The surface that this minibinder covers is one side of a long helix in the zinc finger C2H2 protein ECU06_1150 from Encephalitozoon cuniculi. Leucines, isoleucines, methionines and tyrosines form a greasy stripe along it, bordered by polar and charged side chains. Every structure and binding outcome here comes from prediction, and none has been measured.

Target sequence: MRCEWEGCQEEIGDNVRGHLLSHIEKDEEARCLWKDCARYGEAQASKHALLAHARRHTGERPFECHLCGKDYTRSDPLKKHLLRHEAVDSKNENLIRKIEYLGQLLAEYRRESLRIMNDIESIRYNIQAMSRKIAYETKGNKSSL

Starting binder: SNYYERAMRKRSRETGRLIADIGELVAEKYKNGELTEEQAKEFIKQLQEKAKENDKINIEFMKAVQ

Computed backbone of the complex, before any changes:
Amino acid sequence: MRCEWEGCQEEIGDNVRGHLLSHIEKDEEARCLWKDCARYGEAQASKHALLAHARRHTGERPFECHLCGKDYTRSDPLKKHLLRHEAVDSKNENLIRKIEYLGQLLAEYRRESLRIMNDIESIRYNIQAMSRKIAYETKGNKSSL
Amino acid sequence: SNYYERAMRKRSRETGRLIADIGELVAEKYKNGELTEEQAKEFIKQLQEKAKENDKINIEFMKAVQ
Repeated sequence: MRCEWEGCQEEIGDNVRGHLLSHIEKDEEARCLWKDCARYGEAQASKHALLAHARRHTGERPFECHLCGKDYTRSDPLKKHLLRHEAVDSKNENLIRKIEYLGQLLAEYRRESLRIMNDIESIRYNIQAMSRKIAYETKGNKSSL
Repeated sequence: SNYYERAMRKRSRETGRLIADIGELVAEKYKNGELTEEQAKEFIKQLQEKAKENDKINIEFMKAVQ
């Protein structure tokens, strides 16, 4: 972004804080000299206060949530925001565990049900095999070669 | 939850129908002289054991889902 501080013609790179400090340390008074600032030339309470004020011109929001990317100018609202993530993540984790448990239970039921069905099919096969054996023995006795 | 219960009851009924159909097969084979009385009794006993196993797993699973 382009620096609009009085007498500066530089592009502000990745070190926004360092660039602003270079302007603030040059002036013995803590005055904002950003072009079109509503408080242009007004002395702030300290150079620290001036740095905090200047962030509204550069859009610097150093307190960023690492989970969703939302950013803040102060640490207190970020801390409050992070607590909301913990509550949501815990609730989602409990729901996922319930779904996984029910899925495992259903899979176990299906395995047991299939075992029973396979056993029943084996019983049917054995009935038919025994029936064929009896029919064959009766016919075989008559046709002994 | 209601979906899982309906699916289990449907599967339990299908297993029960198959057991009943095979029980009819045993009776038919016995009536036609294709099974001995002792063989028919043994197959009926095996079918009854599977019916009990089917009932047991459905009762246990219904409890676990609730």

The binder lays two helices, joined by a short loop, along this stripe. Each mutant is made from the working design, the best so far, and compared with it. All substitutions are in the 66-residue binder, and residues with higher numbers belong to the target.

## Mutant 1

Glu53, on the binder's second helix, touches the target's Ile116 and forms a salt bridge with Arg115, but lies near the like-charged Asp119. What happens with glutamine in its place, plus alanine in place of Glu14 and asparagine in place of Asp21, neither in steady contact?

Computed binding probably goes down, so the starting design stays. Gln53 still touches Ile116 but cannot form the salt bridge, a possible cost that is hard to separate from the other substitutions.

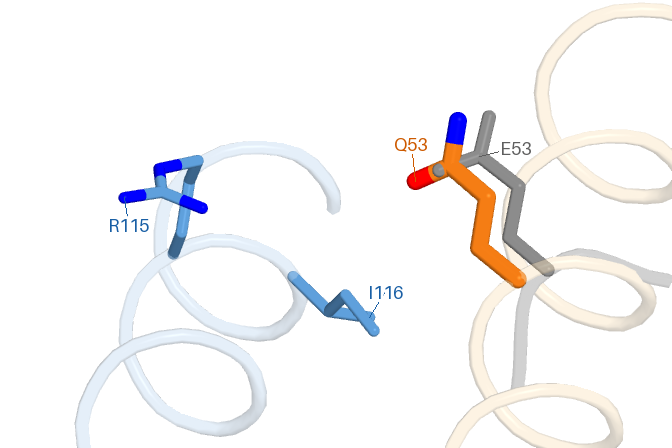
Glutamine in place of Glu53 near Arg115 and Ile116, with the old side chain gray, the new one orange and target residues blue. Each close-up shows one of several predicted models, with close polar atoms joined by dashes; the text follows the consensus of the predictions, so the two can differ.

## Mutant 2

In the loop, Glu34 hydrogen-bonds to Ser131, while on the second helix Gln46 rests on Ile123 and Asn54 grazes Ile116. How does the binder fare with histidine in place of Glu34, glutamate in place of Gln46 and methionine in place of Asn54?

It is far less likely to bind, by the model. No reliable placement emerges, so contacts cannot explain the drop.

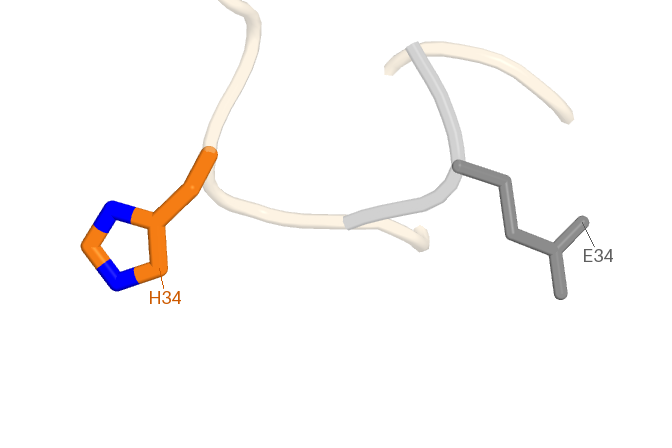
Histidine in place of Glu34, with the old binder overlaid on the new pose and no target residue close enough to draw.

## Mutant 3

Ala7 has no steady partner, Ile22 leans on Arg124, and Val65 just reaches Leu105. What follows from glutamate in place of Ala7, serine in place of Ile22 and isoleucine in place of Val65?

Computed binding goes up, and this becomes the working design. Glu7 lies against Leu106 and forms a salt bridge with Arg110, Ser22 hydrogen-bonds to Arg124, and the larger Ile65 meets Leu102. Each plausibly suits its partner, polar with polar and greasy with greasy, though none can be credited alone.

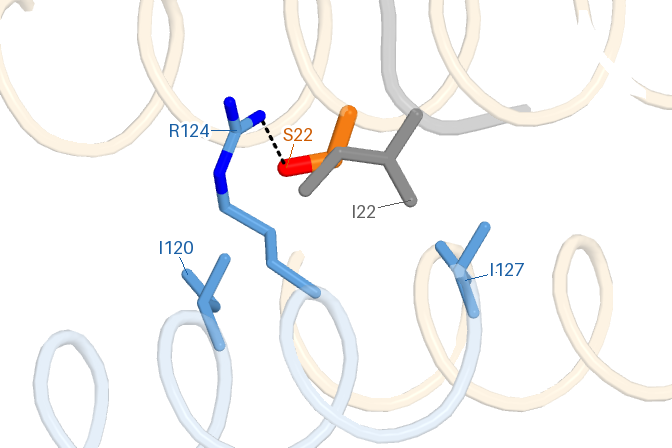
Serine in place of Ile22, beside the target's Ile120, Arg124 and Ile127.

## Mutant 4

Arg11 contacts Tyr109 and Ser113, Thr15 touches Met117, and Lys50 lies along Ile116 and Ile120 while pairing with Asp119. What comes of glutamine in place of Arg11, tryptophan in place of Thr15 and valine in place of Lys50?

The set is predicted to weaken binding. Trp15 hydrogen-bonds to Ser113 and covers Ile116 and Met117, but the short Val50 keeps only Ile120. The salt bridges to Asp119 and, from Glu7, to Arg110 disappear, which may outweigh the added packing.

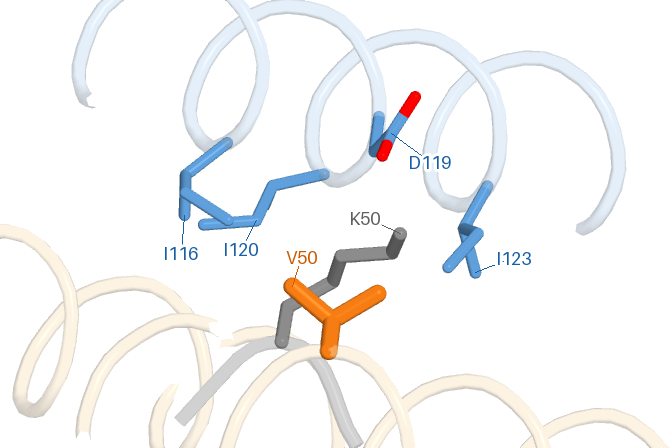
Valine in place of Lys50, with the target's Ile116, Asp119, Ile120 and Ile123.

## Mutant 5

Asp21 now brushes Arg124, Asn58 only skims Tyr109, and Glu37 has no lasting contact. Does anything change with asparagine in place of Asp21, lysine in place of Glu37 and aspartate in place of Asn58?

These substitutions are predicted to stabilize the complex, and all are carried forward. Asn21 hydrogen-bonds to Arg124, and Asp58 settles against Tyr109 with a hydrogen bond, while Lys37 stays free. The new bonds may explain the gain, although Asn21 was also in mutant 1 and is no guarantee of improvement.

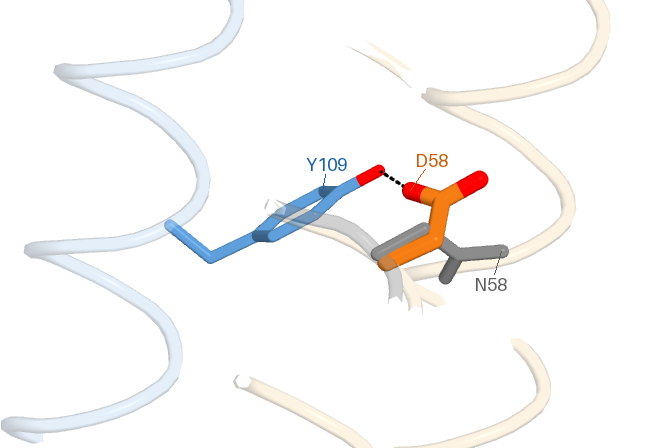
Aspartate in place of Asn58, next to the target's Tyr109.

## Mutant 6

Glu7 pairs with Arg110, Ser22 bonds to Arg124, Leu25 sits on Ile127, and Glu34 bonds to Ser131. What is the effect of alanine in place of Glu7, isoleucine in place of Ser22, glutamate in place of Leu25 and aspartate in place of Glu34?

Computed binding goes down sharply. The binder adopts a different pose, with Ile22 against Lys98 and Glu25 forming a salt bridge to that lysine. A charge facing the greasy Ile127, together with lost polar anchors, may disfavor the original arrangement.

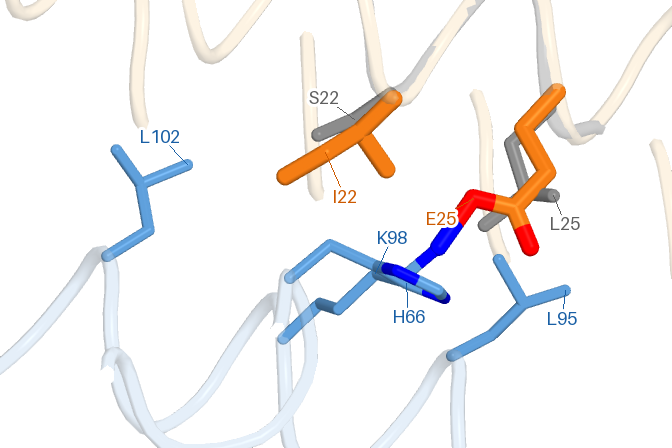
Glutamate in place of Leu25 and isoleucine in place of Ser22 near the target's Leu95 and Lys98, with the old binder overlaid on the new pose.

## Mutant 7

Met8 lies against Tyr109, Gln39 against Met130 and Leu47 against Ile123. How does the interface respond to tryptophan in place of all three?

The change is predicted to impair binding severely, and the binder's position becomes uncertain. Such large rings may not fit between closely packed helices, though there are no dependable contacts to confirm it.

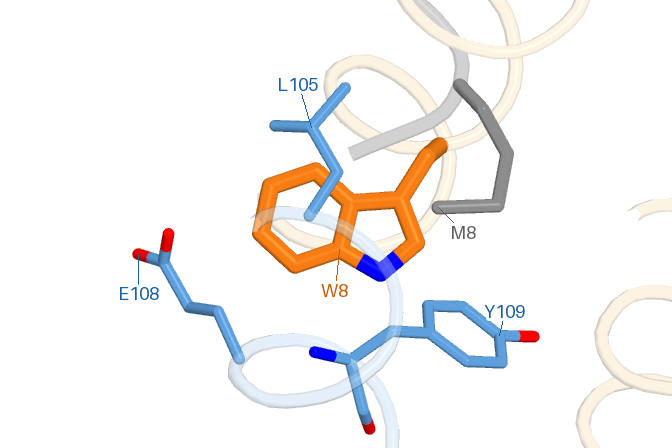
Tryptophan in place of Met8 near the target's Leu105, Glu108 and Tyr109, with the old binder overlaid on the new pose.

## Mutant 8

Thr15 hydrogen-bonds to Ser113, Leu35 touches Met130, Gln46 meets Ile123, and Ala64 rests on Leu105. What about leucine in place of Thr15, threonine in place of Leu35, methionine in place of Gln46 and isoleucine in place of Ala64?

By the model, this mutant is much less likely to bind. It finds no convincing position, leaving the cause open, but a greasier set of side chains is evidently not enough.

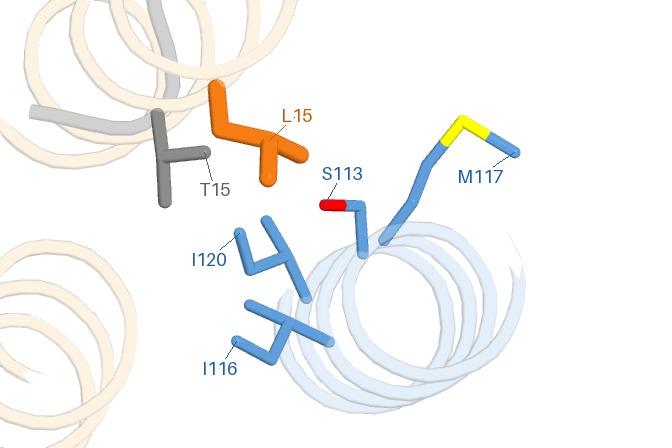
Leucine in place of Thr15, with the target's Ser113, Ile116, Met117 and Ile120.

## Mutant 9

Glu53 still touches Ile116 near Asp119, now without its bridge to Arg115, while Lys10 and Asp55 have no steady partners. What results from arginine in place of Lys10, glutamine in place of Glu53 and alanine in place of Asp55?

Computed binding is about the same, and the working design stays. Gln53 keeps Ile116 and removes the like-charge pairing with Asp119, but Arg10 introduces another with Arg110. The effects may cancel.

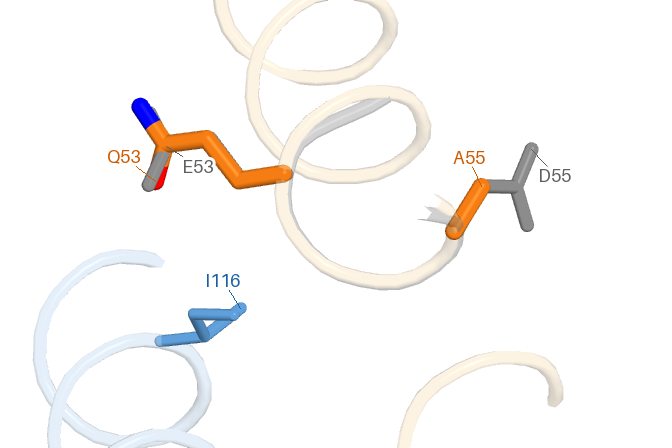
Glutamine in place of Glu53 and alanine in place of Asp55, with the target's Ile116.

## Mutant 10

Val26 meets Ile127, Phe43 spans Asn126, Ile127 and Met130, and Phe61 covers Leu105, Leu106 and Tyr109. How do methionine in place of Val26, isoleucine in place of Phe43 and tryptophan in place of Phe61 compare?

Together they are predicted to destabilize the complex. Met26 hardly reaches Ile127, Ile43 loses Asn126, and Trp61 gains no partner. Glu7's salt bridge and Thr15's hydrogen bond also go, suggesting that reshaping the greasy face disturbs its polar edge.

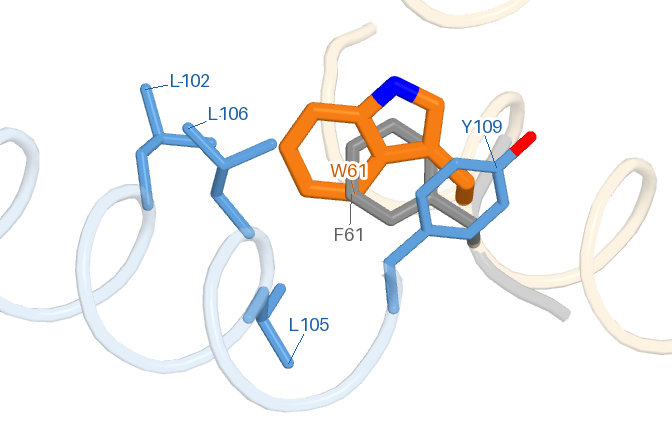
Tryptophan in place of Phe61, among the target's Leu102, Leu105, Leu106 and Tyr109.

## Mutant 11

Leu18 nestles among Met117, Ile120, Glu121 and Arg124, while Glu7 holds Arg110, Glu34 holds Ser131 and Ile65 touches Leu102. Where do alanine in place of Glu7, glutamate in place of Leu18, aspartate in place of Glu34 and valine in place of Ile65 lead?

Computed binding goes down a long way, and no trustworthy pose remains. Burying a negative charge at position 18, beside Glu121, is a plausible cause. However, Ala7 and Asp34 also appeared in mutant 6 and may share the blame.

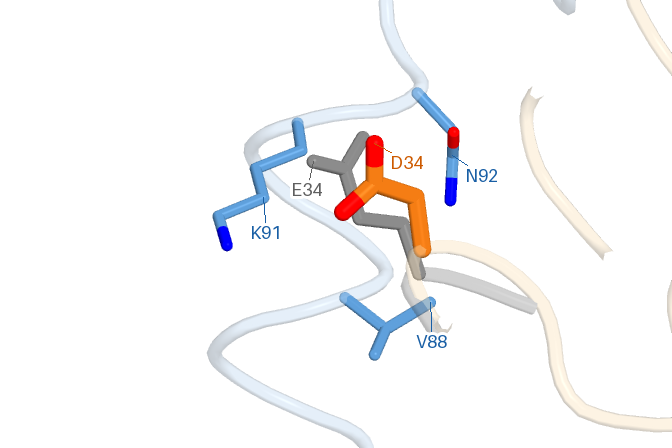
Aspartate in place of Glu34 near the target's Val88, Lys91 and Asn92, with the old binder overlaid on the new pose.

## Mutant 12

Glu53 remains against Ile116 and near Asp119, and Asn32, Lys45 and Asp55 make no regular contact. What happens with alanine in place of both Asn32 and Asp55, arginine in place of Lys45 and glutamine in place of Glu53?

The combination is predicted to improve binding slightly and becomes the working design. Of the new residues, only Gln53 touches the target, at Ile116. Easing repulsion from Asp119 may help, now that there is no salt bridge to lose, as in mutant 1, and no Arg10, as in mutant 9.

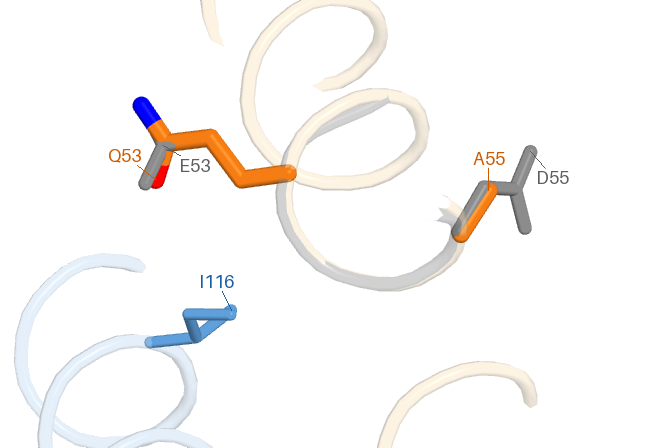
Glutamine in place of Glu53 and alanine in place of Asp55, shown with the target's Ile116.

## Mutant 13

On the first helix, Lys10 is free, Arg11 touches Tyr109 and Met117, Thr15 bonds to Ser113, and Leu18 meets Ile120, Glu121 and Arg124. What follows from arginine in place of Lys10, threonine in place of Arg11, isoleucine in place of Thr15 and tryptophan in place of Leu18?

The model makes this mutant less likely to bind. Ile15 and Trp18 add packing, but the bond to Ser113 goes, Thr11 scarcely reaches the target, and Arg10 sits near Arg110. Lost reach and repulsion may outweigh the gains.

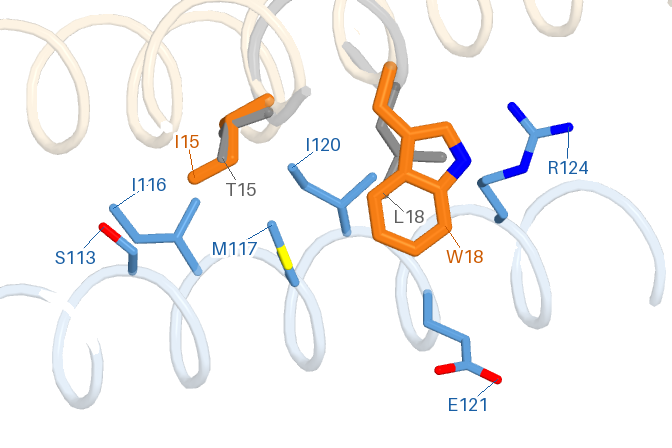
Tryptophan in place of Leu18 and isoleucine in place of Thr15, facing the target's Ser113, Met117, Ile120 and Arg124.

## Mutant 14

Met8 rests on Tyr109, while Thr15, Asn21 and Asp58 hydrogen-bond to Ser113, Arg124 and Tyr109, respectively. How does the binder do with phenylalanine in place of Met8, isoleucine in place of Thr15, aspartate in place of Asn21 and alanine in place of Asp58?

These changes are predicted to weaken binding greatly. Phe8 and Ile15 stay in contact, but those hydrogen bonds vanish, along with Glu7's salt bridge. Asp21 only grazes Arg124 despite its opposite charge. Packing alone seems unable to replace the polar links.

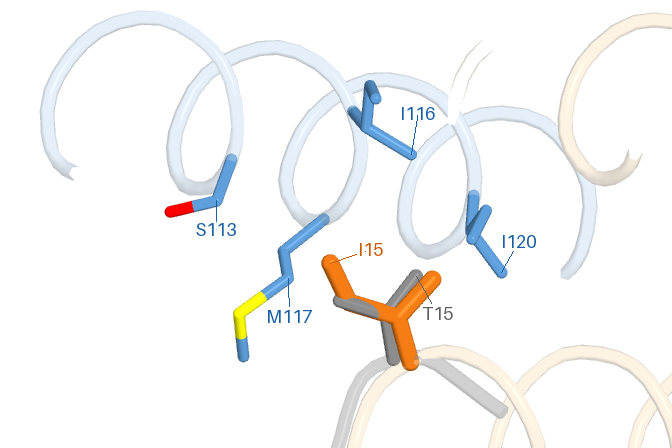
Isoleucine in place of Thr15, beside the target's Ser113, Ile116, Met117 and Ile120.

## Mutant 15

Tyr4 covers Leu102 and Leu106, Glu34 bonds to Ser131 and touches Ala135, and Asn54 skims Tyr109 and Ile116. What do phenylalanine in place of Tyr4 and leucine in place of both Glu34 and Asn54 do?

They leave computed binding essentially unchanged and are not kept. Each new residue has the same neighbors as before, suggesting that Tyr4's hydroxyl and Glu34's hydrogen bond are dispensable when packing is preserved.

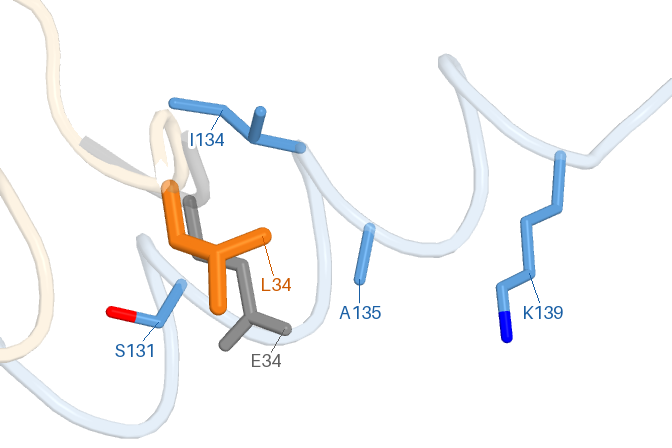
Leucine in place of Glu34, near the target's Ser131, Ile134, Ala135 and Lys139.

## Mutant 16

Met8 contacts Tyr109, Ile19 contacts Ile120, and Asn21 bonds to Arg124. What comes of valine in place of Met8, methionine in place of Ile19 and arginine in place of Asn21?

Computed binding goes down. Val8 and Met19 keep their partners, but Arg21's bond to Arg124 involves the backbone, and Thr15 loses its bond to Ser113. Small shifts in fit may be responsible, though the contacts give no clear answer.

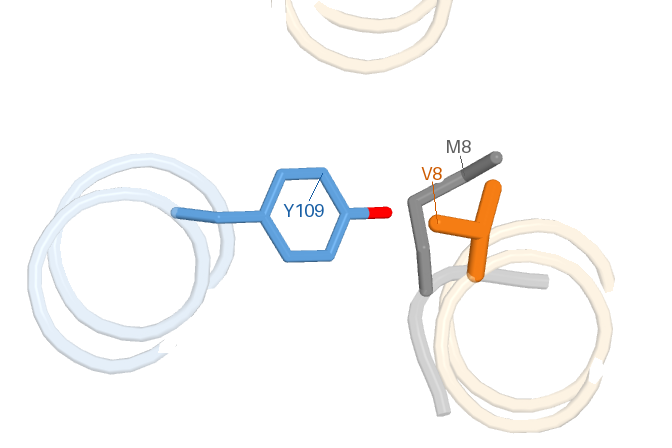
Valine in place of Met8, against the target's Tyr109.

## Mutant 17

Ile57 sits among Tyr109, Glu112, Ser113 and Ile116, and Phe61 covers Leu105, Leu106 and Tyr109. Tyr3 brushes Leu106, and Thr36 brushes Ile134. What about isoleucine in place of both Tyr3 and Phe61, valine in place of Thr36 and arginine in place of Ile57?

The substitutions are predicted to impair binding. Arg57 hydrogen-bonds to Tyr109 and Ser113 but gives up Ile116. Ile61 keeps its neighbors, yet Tyr4 leaves Leu102 and Glu7 leaves Leu106 and Arg110, so this end of the interface may loosen.

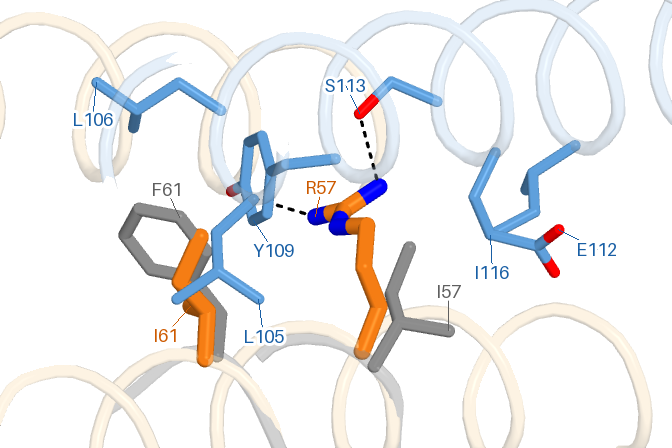
Arginine in place of Ile57 and isoleucine in place of Phe61, along the target's Leu105, Tyr109, Ser113 and Ile116.

## Mutant 18

Ser22 bonds to Arg124 and Asp58 to Tyr109, while Phe43 lies over Asn126, Ile127 and Met130, and Ala64 over Leu105. What is the effect of aspartate in place of Ser22, tryptophan in place of Phe43, histidine in place of Asp58 and glutamate in place of Ala64?

This set is predicted to destabilize the complex badly, and the binder cannot be placed with confidence. Crowding, lost hydrogen bonds or a charge against Leu105 could each contribute.

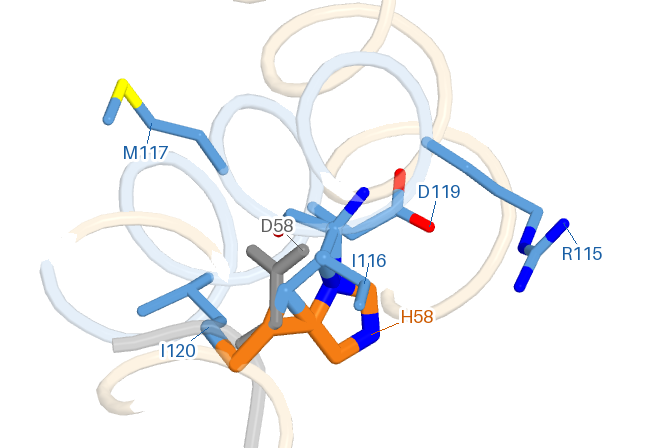
Histidine in place of Asp58 near the target's Arg115, Ile116 and Asp119, with the old binder overlaid on the new pose.

## Mutant 19

Arg11 lies along Tyr109 and Met117, Thr15 bonds to Ser113, and Lys63 has no steady partner. How do tyrosine in place of Arg11, isoleucine in place of Thr15 and glutamate in place of Lys63 fare?

Computed binding holds roughly level, so the working design stands. Tyr11 spreads across Tyr109, Ser113 and Met117 and hydrogen-bonds to Arg110, while Ile15 reaches Ile116. These gains may offset the loss of Glu7's salt bridge and the bond to Ser113.

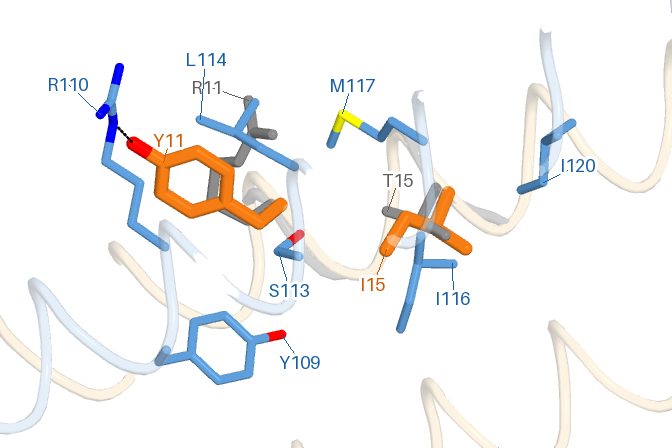
Tyrosine in place of Arg11 and isoleucine in place of Thr15, with the target's Tyr109, Arg110, Ser113 and Met117.

## What this target wants

The best design overall is mutant 12, which also carries the substitutions of mutants 3 and 5. By the model, it is far more likely to bind than the start, and its interface is predicted with confidence.

Final binder: SNYYEREMRKRSRETGRLIANSGELVAEKYKAGELTKEQAKEFIRQLQEKAKQNAKIDIEFMKAIQ

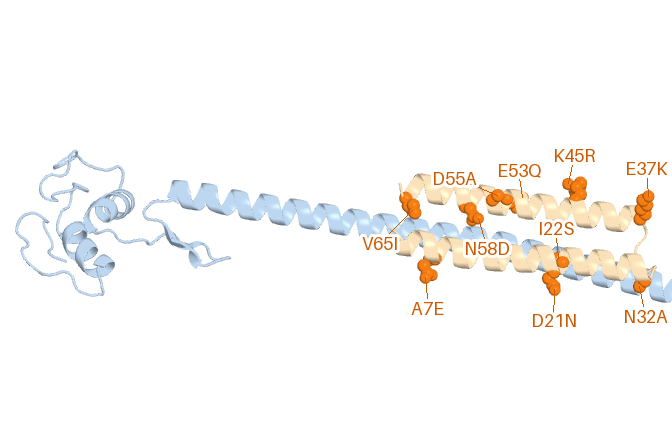
The final complex, with the target pale blue, the binder pale orange and side chains that differ from the start as orange spheres.

The predictions favor well-fitted hydrophobic cover along the whole stripe. At one end, the binder's Tyr4, Met8, Phe61, Ala64 and Ile65 cover the target's Leu102, Leu105, Leu106 and Tyr109. In the middle, Leu18, Ile19, Leu47 and Ile57 meet Ile116, Ile120 and Ile123. At the loop end, Leu25, Val26, Leu35 and Phe43 enclose Ile127 and Met130.

Along the edges, they favor polar partners: glutamate at binder position 7 for Arg110, asparagine at 21 and serine at 22 for Arg124, lysine at 50 for Asp119, and aspartate at 58 for Tyr109. Neutral glutamine appears to suit position 53 once the bridge to Arg115 is absent. Phenylalanine at 4, leucine at 34, and tyrosine at 11 with isoleucine at 15 seem tolerated.

The predictions disfavor charges at the hydrophobic positions 18, 25, 57 and 64, tryptophans within the interface, and the removal of several polar links at once. Because the substitutions come in groups, each of these preferences is an inference from combinations.